The surface we looked at belongs to a nucleotide-binding PIN domain protein from Archaeoglobaceae. The binder, a nanobody of 124 residues, covered a patch of helices rich in aromatic side chains, along with a short strand beside them.

The target sequence: MIRLIIDTNIIISALLKSKKIKDLLMKEDRISLFTPAYTYFEILRHYDKISKYTDFSERDLWFAITQVLPKRIRICGEYVYFDKIPEAYEIARQFDESDTPFIALSLKLNAPIWTGDKEMIKYGLKSGKYLVLDTEAVEKLAKGKKLEEVLEDLKKRYLGQI

The starting nanobody: QVQLVESGGGLVQAGGSLRLSCAASGRIFFIFSMGWFRQAPGKEREFVAAINWLQGTTYYADSVKGRFTISRDNAKNTVYLQMNSLKPEDTAVYYCAAEAITRSGGSYPLGYYWGQGTQVTVSS

Backbone model:
Amino acid sequence: MIRLIIDTNIIISALLKSKKIKDLLMKEDRISLFTPAYTYFEILRHYDKISKYTDFSERDLWFAITQVLPKRIRICGEYVYFDKIPEAYEIARQFDESDTPFIALSLKLNAPIWTGDKEMIKYGLKSGKYLVLDTEAVEKLAKGKKLEEVLEDLKKRYLGQI
Amino acid sequence: QVQLVESGGGLVQAGGSLRLSCAASGRIFFIFSMGWFRQAPGKEREFVAAINWLQGTTYYADSVKGRFTISRDNAKNTVYLQMNSLKPEDTAVYYCAAEAITRSGGSYPLGYYWGQGTQVTVSS
């Protein structure tokens, strides 16, 4: 069982028809998913945009967000990672302070952040201050590759030759 | 905004029990979690217990595991803390807390809300 912190844009991609991400999120038993409550705030801030581009009806989209996703993703309140917030803030302010809850939860659970954000991926790989994976890396872990091997490949893809 | 109203505090002898309640009200759109913190005189506020609102998962501070039980009533937006085998060191003001999204005109702000607190005193 591999624990991952799923970011907002990965969840939105699943709601907008990414079959690959939807399958990993909903069907992969080897992955255990966590996200801060901040993720739902971000989803709701973008609800009109999501509803415009999704195949879900309004009712089905709301059902997916409130009833389906919480069965697969453990939504963590701030009390879980509160003691990591000062460290996470100092890290996140280097690129995007809004990433603080994700980094704090990642540090608390010692679990990689699953994201498509190239800046977050590059900084995590260069600094080593948090673990980070893109969707291709998550697929490889799900197929049984070791984390160390997946991270080495990720470094080649985002930072060039090691 | 969200109002949190605690009840159930009081004076109890060591080994006794109390049940705290906290009801949330206001223009609540979505509750993510509710829980309890406590603060003894001269000490920092510390985490006691919380419950994930959608999933029902519970979390406890090590100092209260096995003695305290948190539960919820989703229909009433209410969280409960059953406190058993109370010790003098459990003496504190107990604060209800909630992480929630509210309706505010055309927006849905995320907030972290606190009650006014209820005193729990455990005598030896």
């Amino acid at each position: 069982m591999i624990r991952l912190i799923i970011d907002t844009n990965i969840i939105i991609s699943a709601l907008l028809k990414s079959k690959k991400i939807k399958d990993l999120l909903m069907k992969e038993d080897r992955i255990s998913l966590f996200t801060p409550a901040y993720t739902y705030f971000e989803i709701l801030r973008h609800y009109d945009k999501i509803s415009k581009y999704t195949d879900f009806s309004e009712r089905d989209l709301w059902f997916a967000i409130t009833q389906v996703l919480p069965k697969r993703i453990r939504i963590c309140g701030e009390y879980v990672y509160f003691d990591k917030i000062p460290e996470a803030y100092e890290i996140a302010r280097q690129f995007d302070e809004s990433d603080t809850p994700f980094i704090a939860l990642s540090l608390k659970l010692n679990a990689p952040i699953w994201t498509g954000d190239k800046e977050m991926i590059k900084y995590g790989l260069k600094s080593g201050k948090y673990l980070v994976l893109d969707t291709e890396a998550v697929e490889k872990l799900a197929k049984g590759k070791k984390l160390e091997e997946v991270l080495e490949d990720l470094k080649k893809r985002y930072l060039g030759q090691i | 905004q969200v109002q949190l109203v605690e009840s159930g505090g009081g004076l109890v002898q060591a080994g006794g029990s109390l049940r705290l309640s906290c009801a949330a009200s206001g223009r609540i759109f979505f509750i993510f979690s509710m829980g309890w913190f406590r603060q003894a005189p001269g000490k920092e506020r510390e985490f006691v217990a919380a419950i994930n609102w959608l999933q029902g998962t519970t979390y406890y501070a090590d100092s209260v595991k096995g003695r305290f039980t948190i539960s919820r009533d989703n229909a009433k937006n209410t969280v409960y803390l059953q406190m058993n085998s109370l010790k003098p060191e459990d003496t504190a003001v107990y604060y209800c807390a909630a992480e929630a999204i509210t309706r505010s005109g055309g927006s849905y702000p995320l907030g972290y809300y606190w009650g006014q607190g209820t005193q729990v005193t455990v005598s030896s």

I'll number residues sequentially along each chain, with no antibody numbering scheme. Every structure and outcome here was predicted by computer, and none was tested at the bench.

At the start, CDR1 lay across the target's A37, Y40, L44, W62 and T66. CDR2 ran along the target's P70 and the strand from I73 to I75, while CDR3 reached its Y38, F41 and E78. The target's Y79 nestled among the nanobody's S33, F47, A50 and Y59.

We begin in CDR3, with Y108D and L110Y together. The nanobody's Y108 only grazed the target's F41, and L110 rested against the target's Y38 and F41. Put simply, the pair was predicted to make this binder stick more tightly, so both were carried forward. D108 still only grazed F41, and Y110 kept the leucine's partners. A ring may suit those aromatic neighbors better than a leucine does, though this mutant alone could not divide the credit.

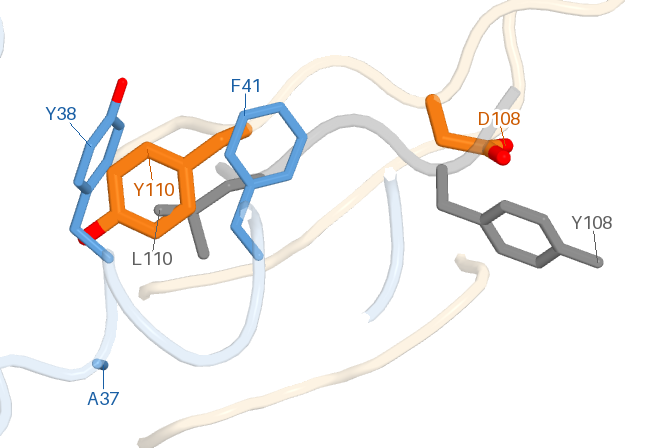
L110Y and Y108D near target residues A37, Y38 and F41, with old side chains in gray, new ones in orange and the target's residues in blue. Here and below, any dashes link polar atoms that lie close in one sampled model; a bond that most other predictions lack is treated as absent in the text.

The next mutant combined N52M and Y110A. In CDR2, N52 donated a hydrogen bond to the backbone of the target's I75, while Y110 leaned on the target's Y38 and F41. Swapped into the best design so far, these changes severely impaired predicted binding. The model could no longer place the nanobody with confidence. Methionine lacks asparagine's amide and alanine lacks the ring, so either loss, or both, could have been responsible.

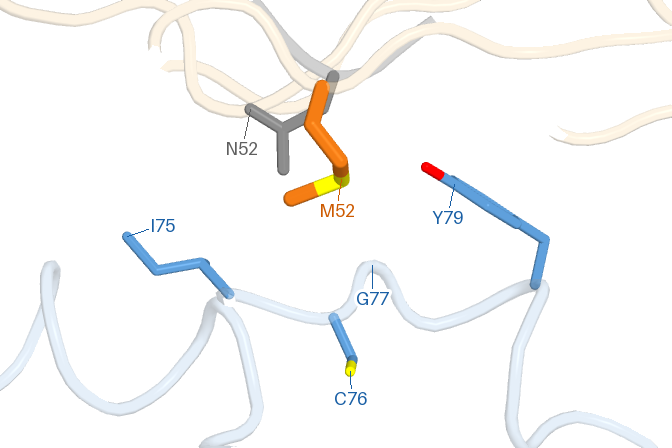
N52M beside target residues I75, C76, G77 and Y79.

Then came F32L with Y110L. F32, in CDR1, touched the target's A37, Y40 and F41, and Y110 met the same aromatic cluster at Y38 and F41. The predicted verdict on this pair was strongly affinity-reducing. No reliable complex emerged. Two rings had left one patch at once, and this mutant could not tell us which mattered.

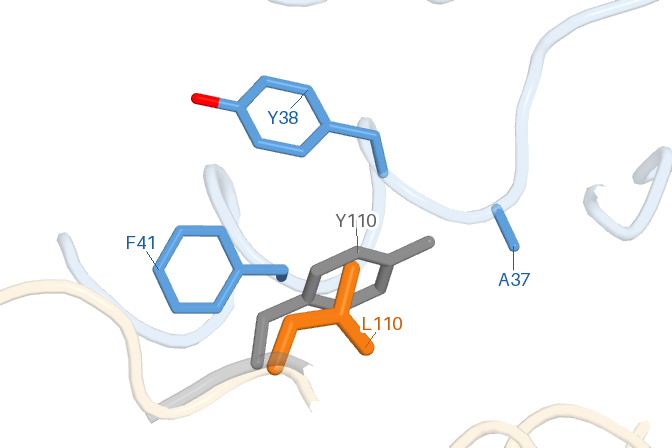
Y110L beside target residues A37, Y38 and F41.

L54F changed a CDR2 leucine that sat against the target's Y40 and P70. By the model's reckoning, this variant was a weaker binder than the best design so far. The phenylalanine kept both partners and also reached the target's T66 and I75, but the nanobody's neighboring Q55 lost its close fit against I75. Perhaps the ring was too bulky and nudged the loop. Touching more of the target did not guarantee a better design.

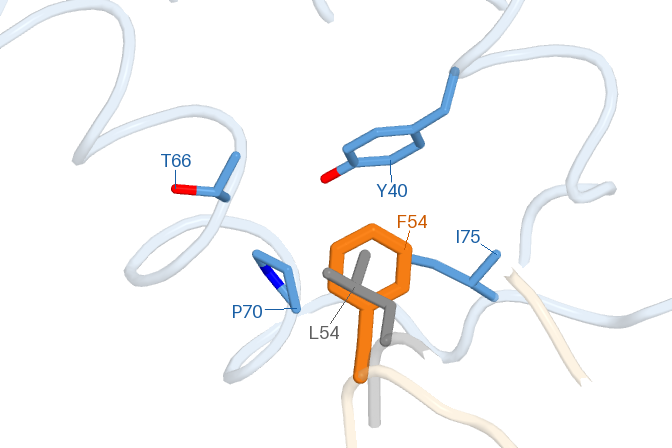
L54F among target residues Y40, T66, P70 and I75.

Next door, we had Q55V. The glutamine hydrogen-bonded to the backbone of the target's P70, I73 and I75, and lay against P70 and I75. Simply put, the replacement was expected to make the binder stick far less tightly. The model found no convincing way to dock it. Valine is short, branched and nonpolar, so it probably had nothing to offer the polar groups along this strand.

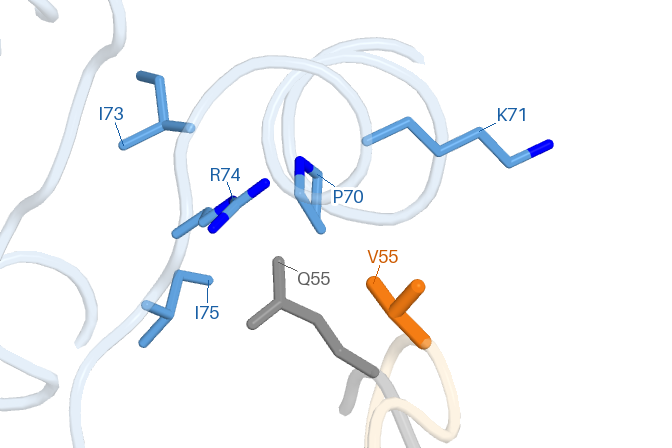
Q55V near target residues P70, K71, I73, R74 and I75.

E99H took us back to CDR3. E99 lay against the target's G77 and E78 and hydrogen-bonded to the E78 backbone, despite sitting close to that residue's negative charge. Introduced into the best design so far, the change sharply impaired modelled binding, and left no trustworthy structure to inspect. My inference is that the glutamate's fit and backbone bond were worth more than any relief from charge repulsion.

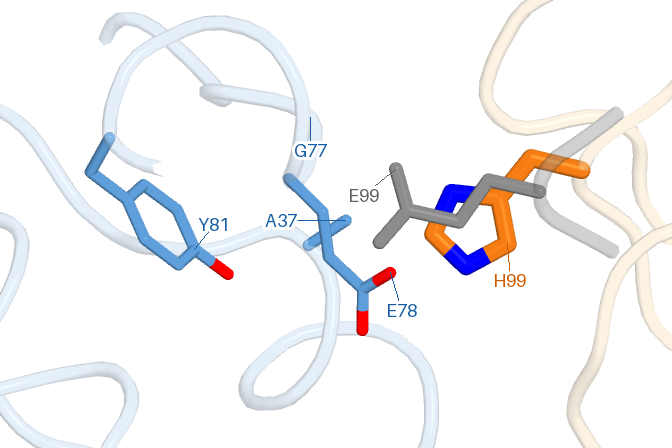
E99H near target residues A37, G77, E78 and Y81.

With L54T, we returned to the leucine that met the target's Y40 and P70. The prediction classed this replacement as strongly affinity-reducing, and the nanobody's position became uncertain. Threonine is smaller and carries a hydroxyl, so it likely covered this greasy spot poorly. Taken with the phenylalanine, that suggested a preference for a medium-sized hydrophobic side chain.

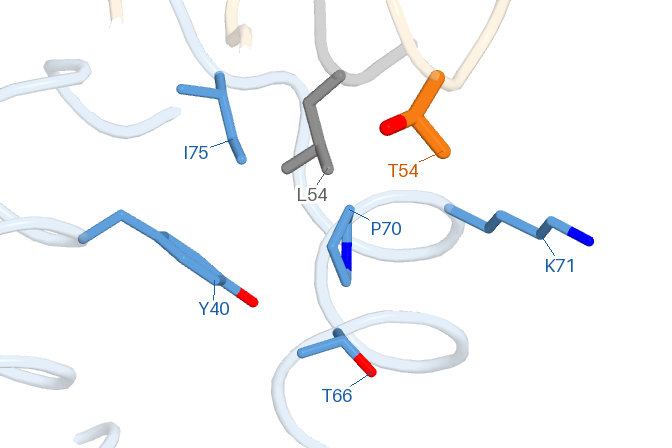
L54T near target residues Y40, T66, P70, K71 and I75.

Another mutant paired F32L with L54I. F32 contacted the target's A37, Y40 and F41, and L54 its Y40 and P70. As the model saw it, this variant was a stronger binder than the best design so far, and both replacements were kept. L32 retained A37 and Y40 but let go of F41, while I54 held its partners and added the target's I75. Isoleucine may have filled that space without a ring's bulk, although neither replacement was tried alone. Leucine was evidently acceptable at 32 here, which cast suspicion on Y110L in the earlier pair.

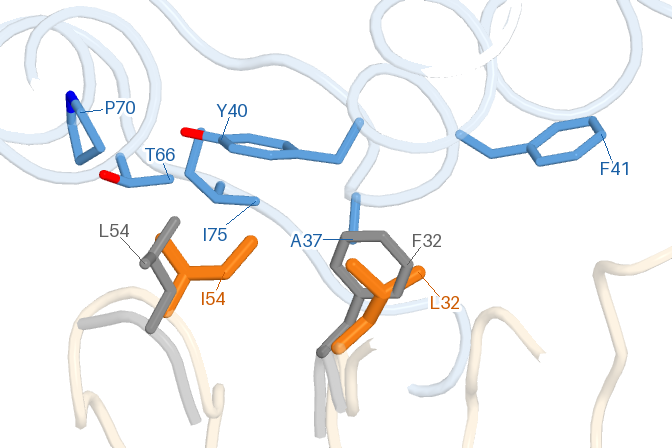
L54I and F32L among target residues A37, Y40, F41, T66, P70 and I75.

Now consider P109R with Y110V. In the updated design, P109 rested on the target's F41, and Y110 had added a hydrogen bond to the target's E78 to its contacts with Y38 and F41. In plain terms, the pair was predicted to make the binder hold on far less tightly. R109 merely brushed F41, and V110 kept the aromatic neighbors but could not bond to E78. Farther off, the nanobody's L32 lost the target's Y40, and I54 lost P70. Removing the tyrosine was a plausible cause, but the arginine may have contributed.

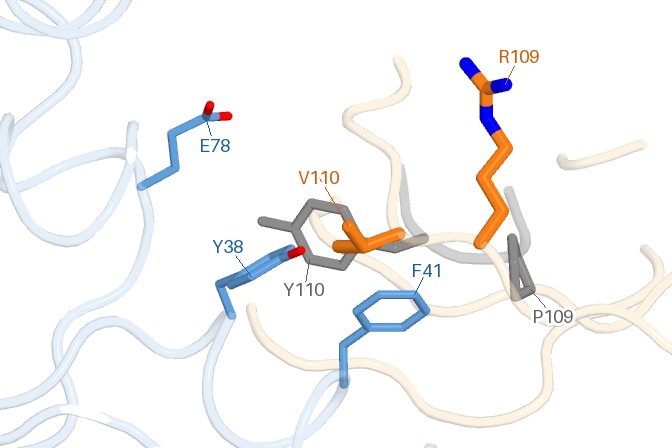
Y110V and P109R near target residues Y38, F41 and E78.

S33Q and T57I were also tried together. The nanobody's S33 sat against the target's Y79, which T57 only skimmed. Placed in the best design so far, these changes impaired computed binding. Q33 still met Y79 and I57 reached the target's R74, but the nanobody's E99 no longer lay snugly against the target's E78. The longer glutamine may have crowded that corner, though I cannot separate its effect from the isoleucine's.

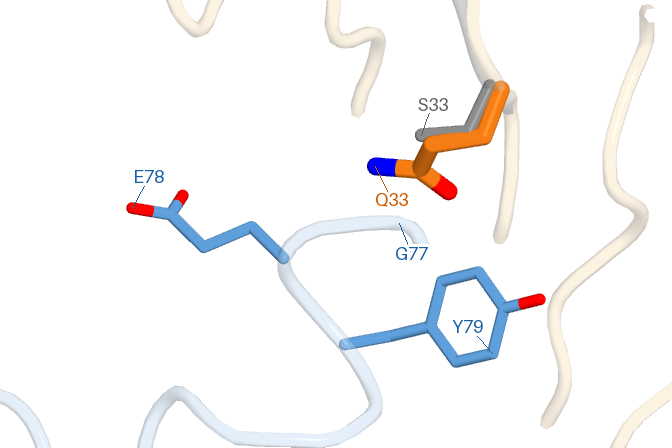
S33Q beside target residues G77, E78 and Y79.

Within CDR3, E99L was combined with I101S. E99 held the target's G77 and E78, including that backbone hydrogen bond, and I101 pressed against the target's Y40 and F41. The computed verdict was strongly affinity-reducing, with no dependable binding arrangement. A polar contact had turned greasy and a greasy one polar, and either mismatch might have been enough.

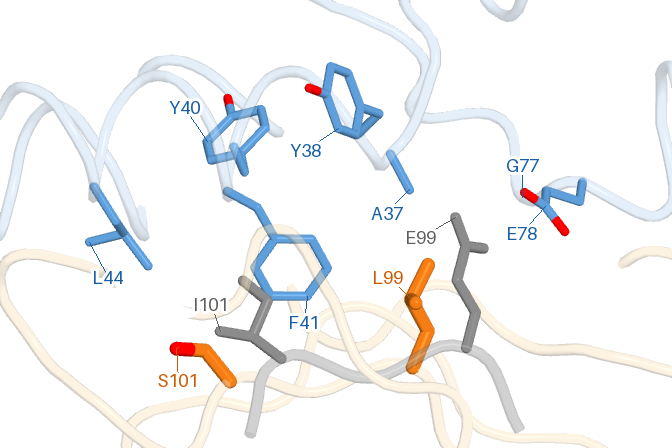
E99L and I101S near target residues A37, Y38, Y40, F41, L44, G77 and E78.

Y110L on its own restored the starting leucine, in place of the tyrosine that touched the target's Y38 and F41 and bonded to E78. By the model's estimate, this variant was a much weaker binder than the best design so far, and it could not be docked confidently. Here the effect belonged to one position. The design had apparently come to depend on the tyrosine's ring, its hydroxyl or both, even though the starting nanobody had managed with leucine.

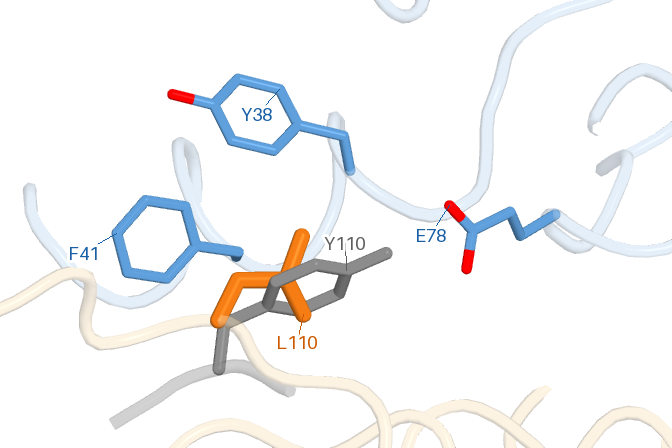
Y110L beside target residues Y38, F41 and E78.

Over in CDR1, F29G removed a ring that lay on the target's L44 and W62. Put simply, the binder was predicted to stick about as tightly as before, and the replacement was not adopted. Glycine made no lasting contact with the target. This hydrophobic contact seemed dispensable, for reasons the contacts alone did not reveal.

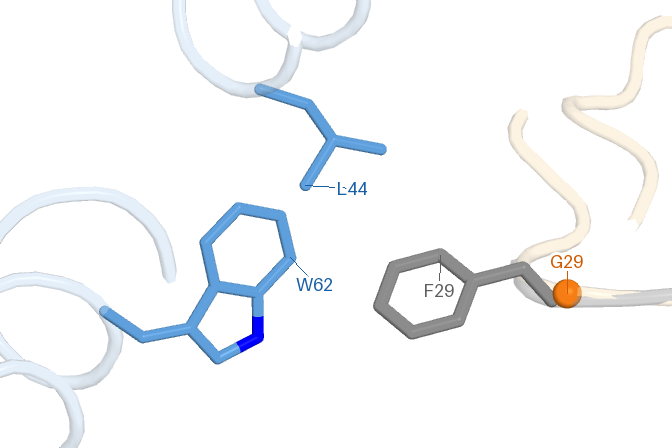
F29G near target residues L44 and W62.

I101V trimmed one carbon from the isoleucine that touched the target's Y40 and F41. Swapped into the best design so far, it impaired predicted binding. The valine kept F41 but lost Y40, which suggested that the isoleucine's extra reach was needed to span both rings.

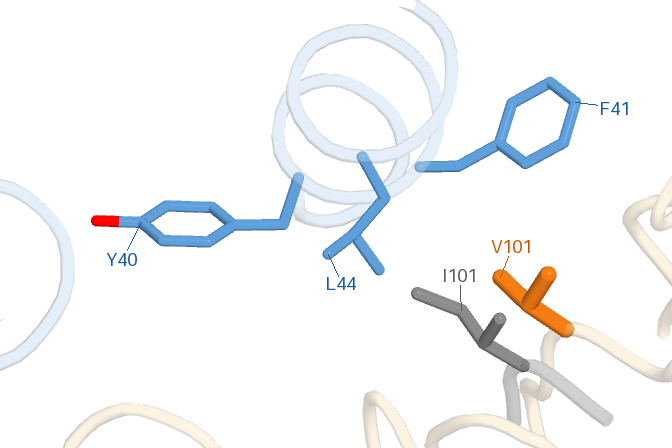
I101V near target residues Y40, F41 and L44.

P109S replaced the CDR3 proline that rested on the target's F41. The model marked it as affinity-enhancing, and it was carried forward. The serine itself hardly reached F41, but the nanobody's I101 gained the target's W62, and its R103 formed a salt bridge with the target's E58. Proline restricts the backbone, so a small, more flexible residue may have let the loop settle differently. The benefit appeared to arise away from the replaced side chain.

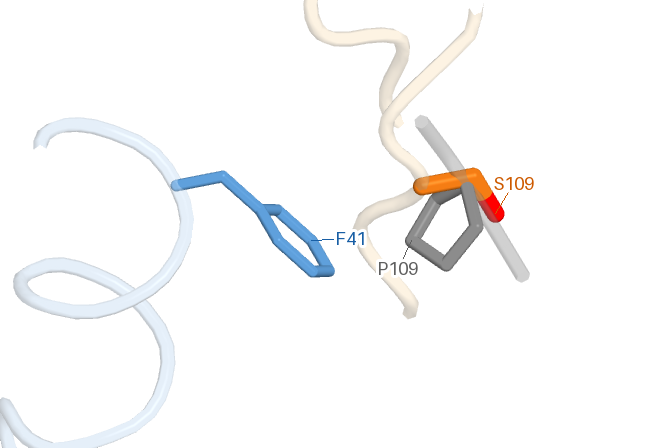
P109S beside target residue F41.

Q55D revisited the glutamine that hydrogen-bonded to the backbone of the target's P70, I73 and I75. By the model's reckoning, this variant was about as good a binder as the best design so far, which stayed unchanged. The aspartate gave up those bonds and formed a salt bridge with the target's R74. One polar interaction seemed able to stand in for another, whereas valine had offered neither.

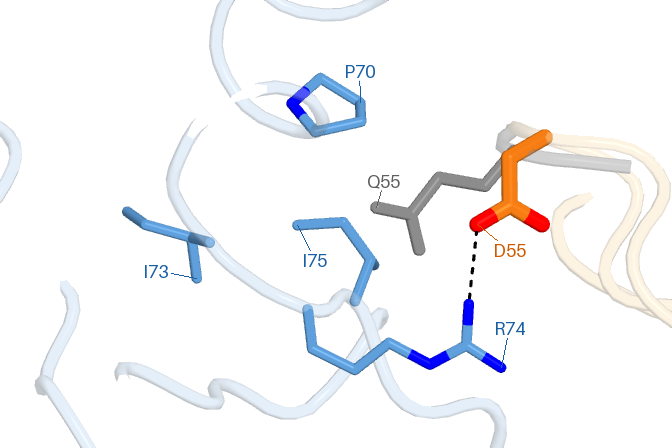
Q55D near target residues P70, I73, R74 and I75.

The best design overall was therefore the P109S mutant, which also carried F32L, L54I, Y108D and L110Y. It was predicted to bind far better than the starting nanobody, with a confidently modelled interface.

Its sequence: QVQLVESGGGLVQAGGSLRLSCAASGRIFFILSMGWFRQAPGKEREFVAAINWIQGTTYYADSVKGRFTISRDNAKNTVYLQMNSLKPEDTAVYYCAAEAITRSGGSDSYGYYWGQGTQVTVSS

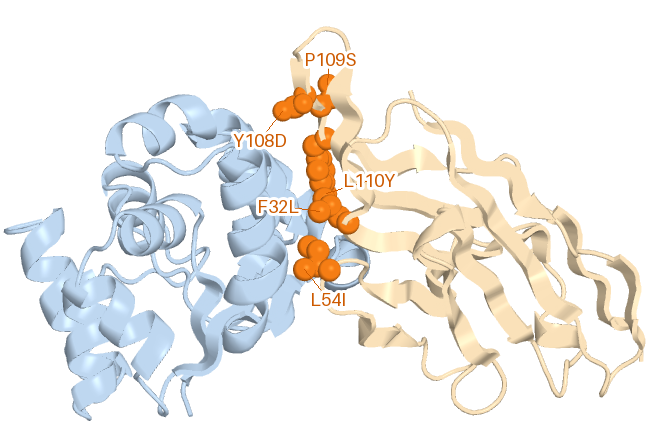
The whole final complex, with the target in pale blue, the binder in pale orange and side chains that differ from the start as orange spheres.

So what did this target want from a binder? Around its Y38, Y40 and F41, the predictions favored well-fitted hydrophobic contacts: tyrosine at the nanobody's position 110, where it could also bond to the target's E78, and isoleucine at 101. They favored a medium-sized aliphatic side chain at 54, with isoleucine there and leucine at 32 succeeding as a pair. Serine was preferred to proline at 109, while the ring at 29 was optional.

Along the target's strand and the residues just beyond it, the predictions favored polar partners: glutamine or aspartate at the nanobody's 55, and glutamate at 99 despite the nearby like charge. N52 and the small S33 were prudent to keep, though each was changed only as part of a pair. What the predictions warned against was giving up the tyrosine at 110, shortening 101, putting a ring or a small polar residue at 54, and placing side chains at 55 or 99 that could not maintain a polar link to the target.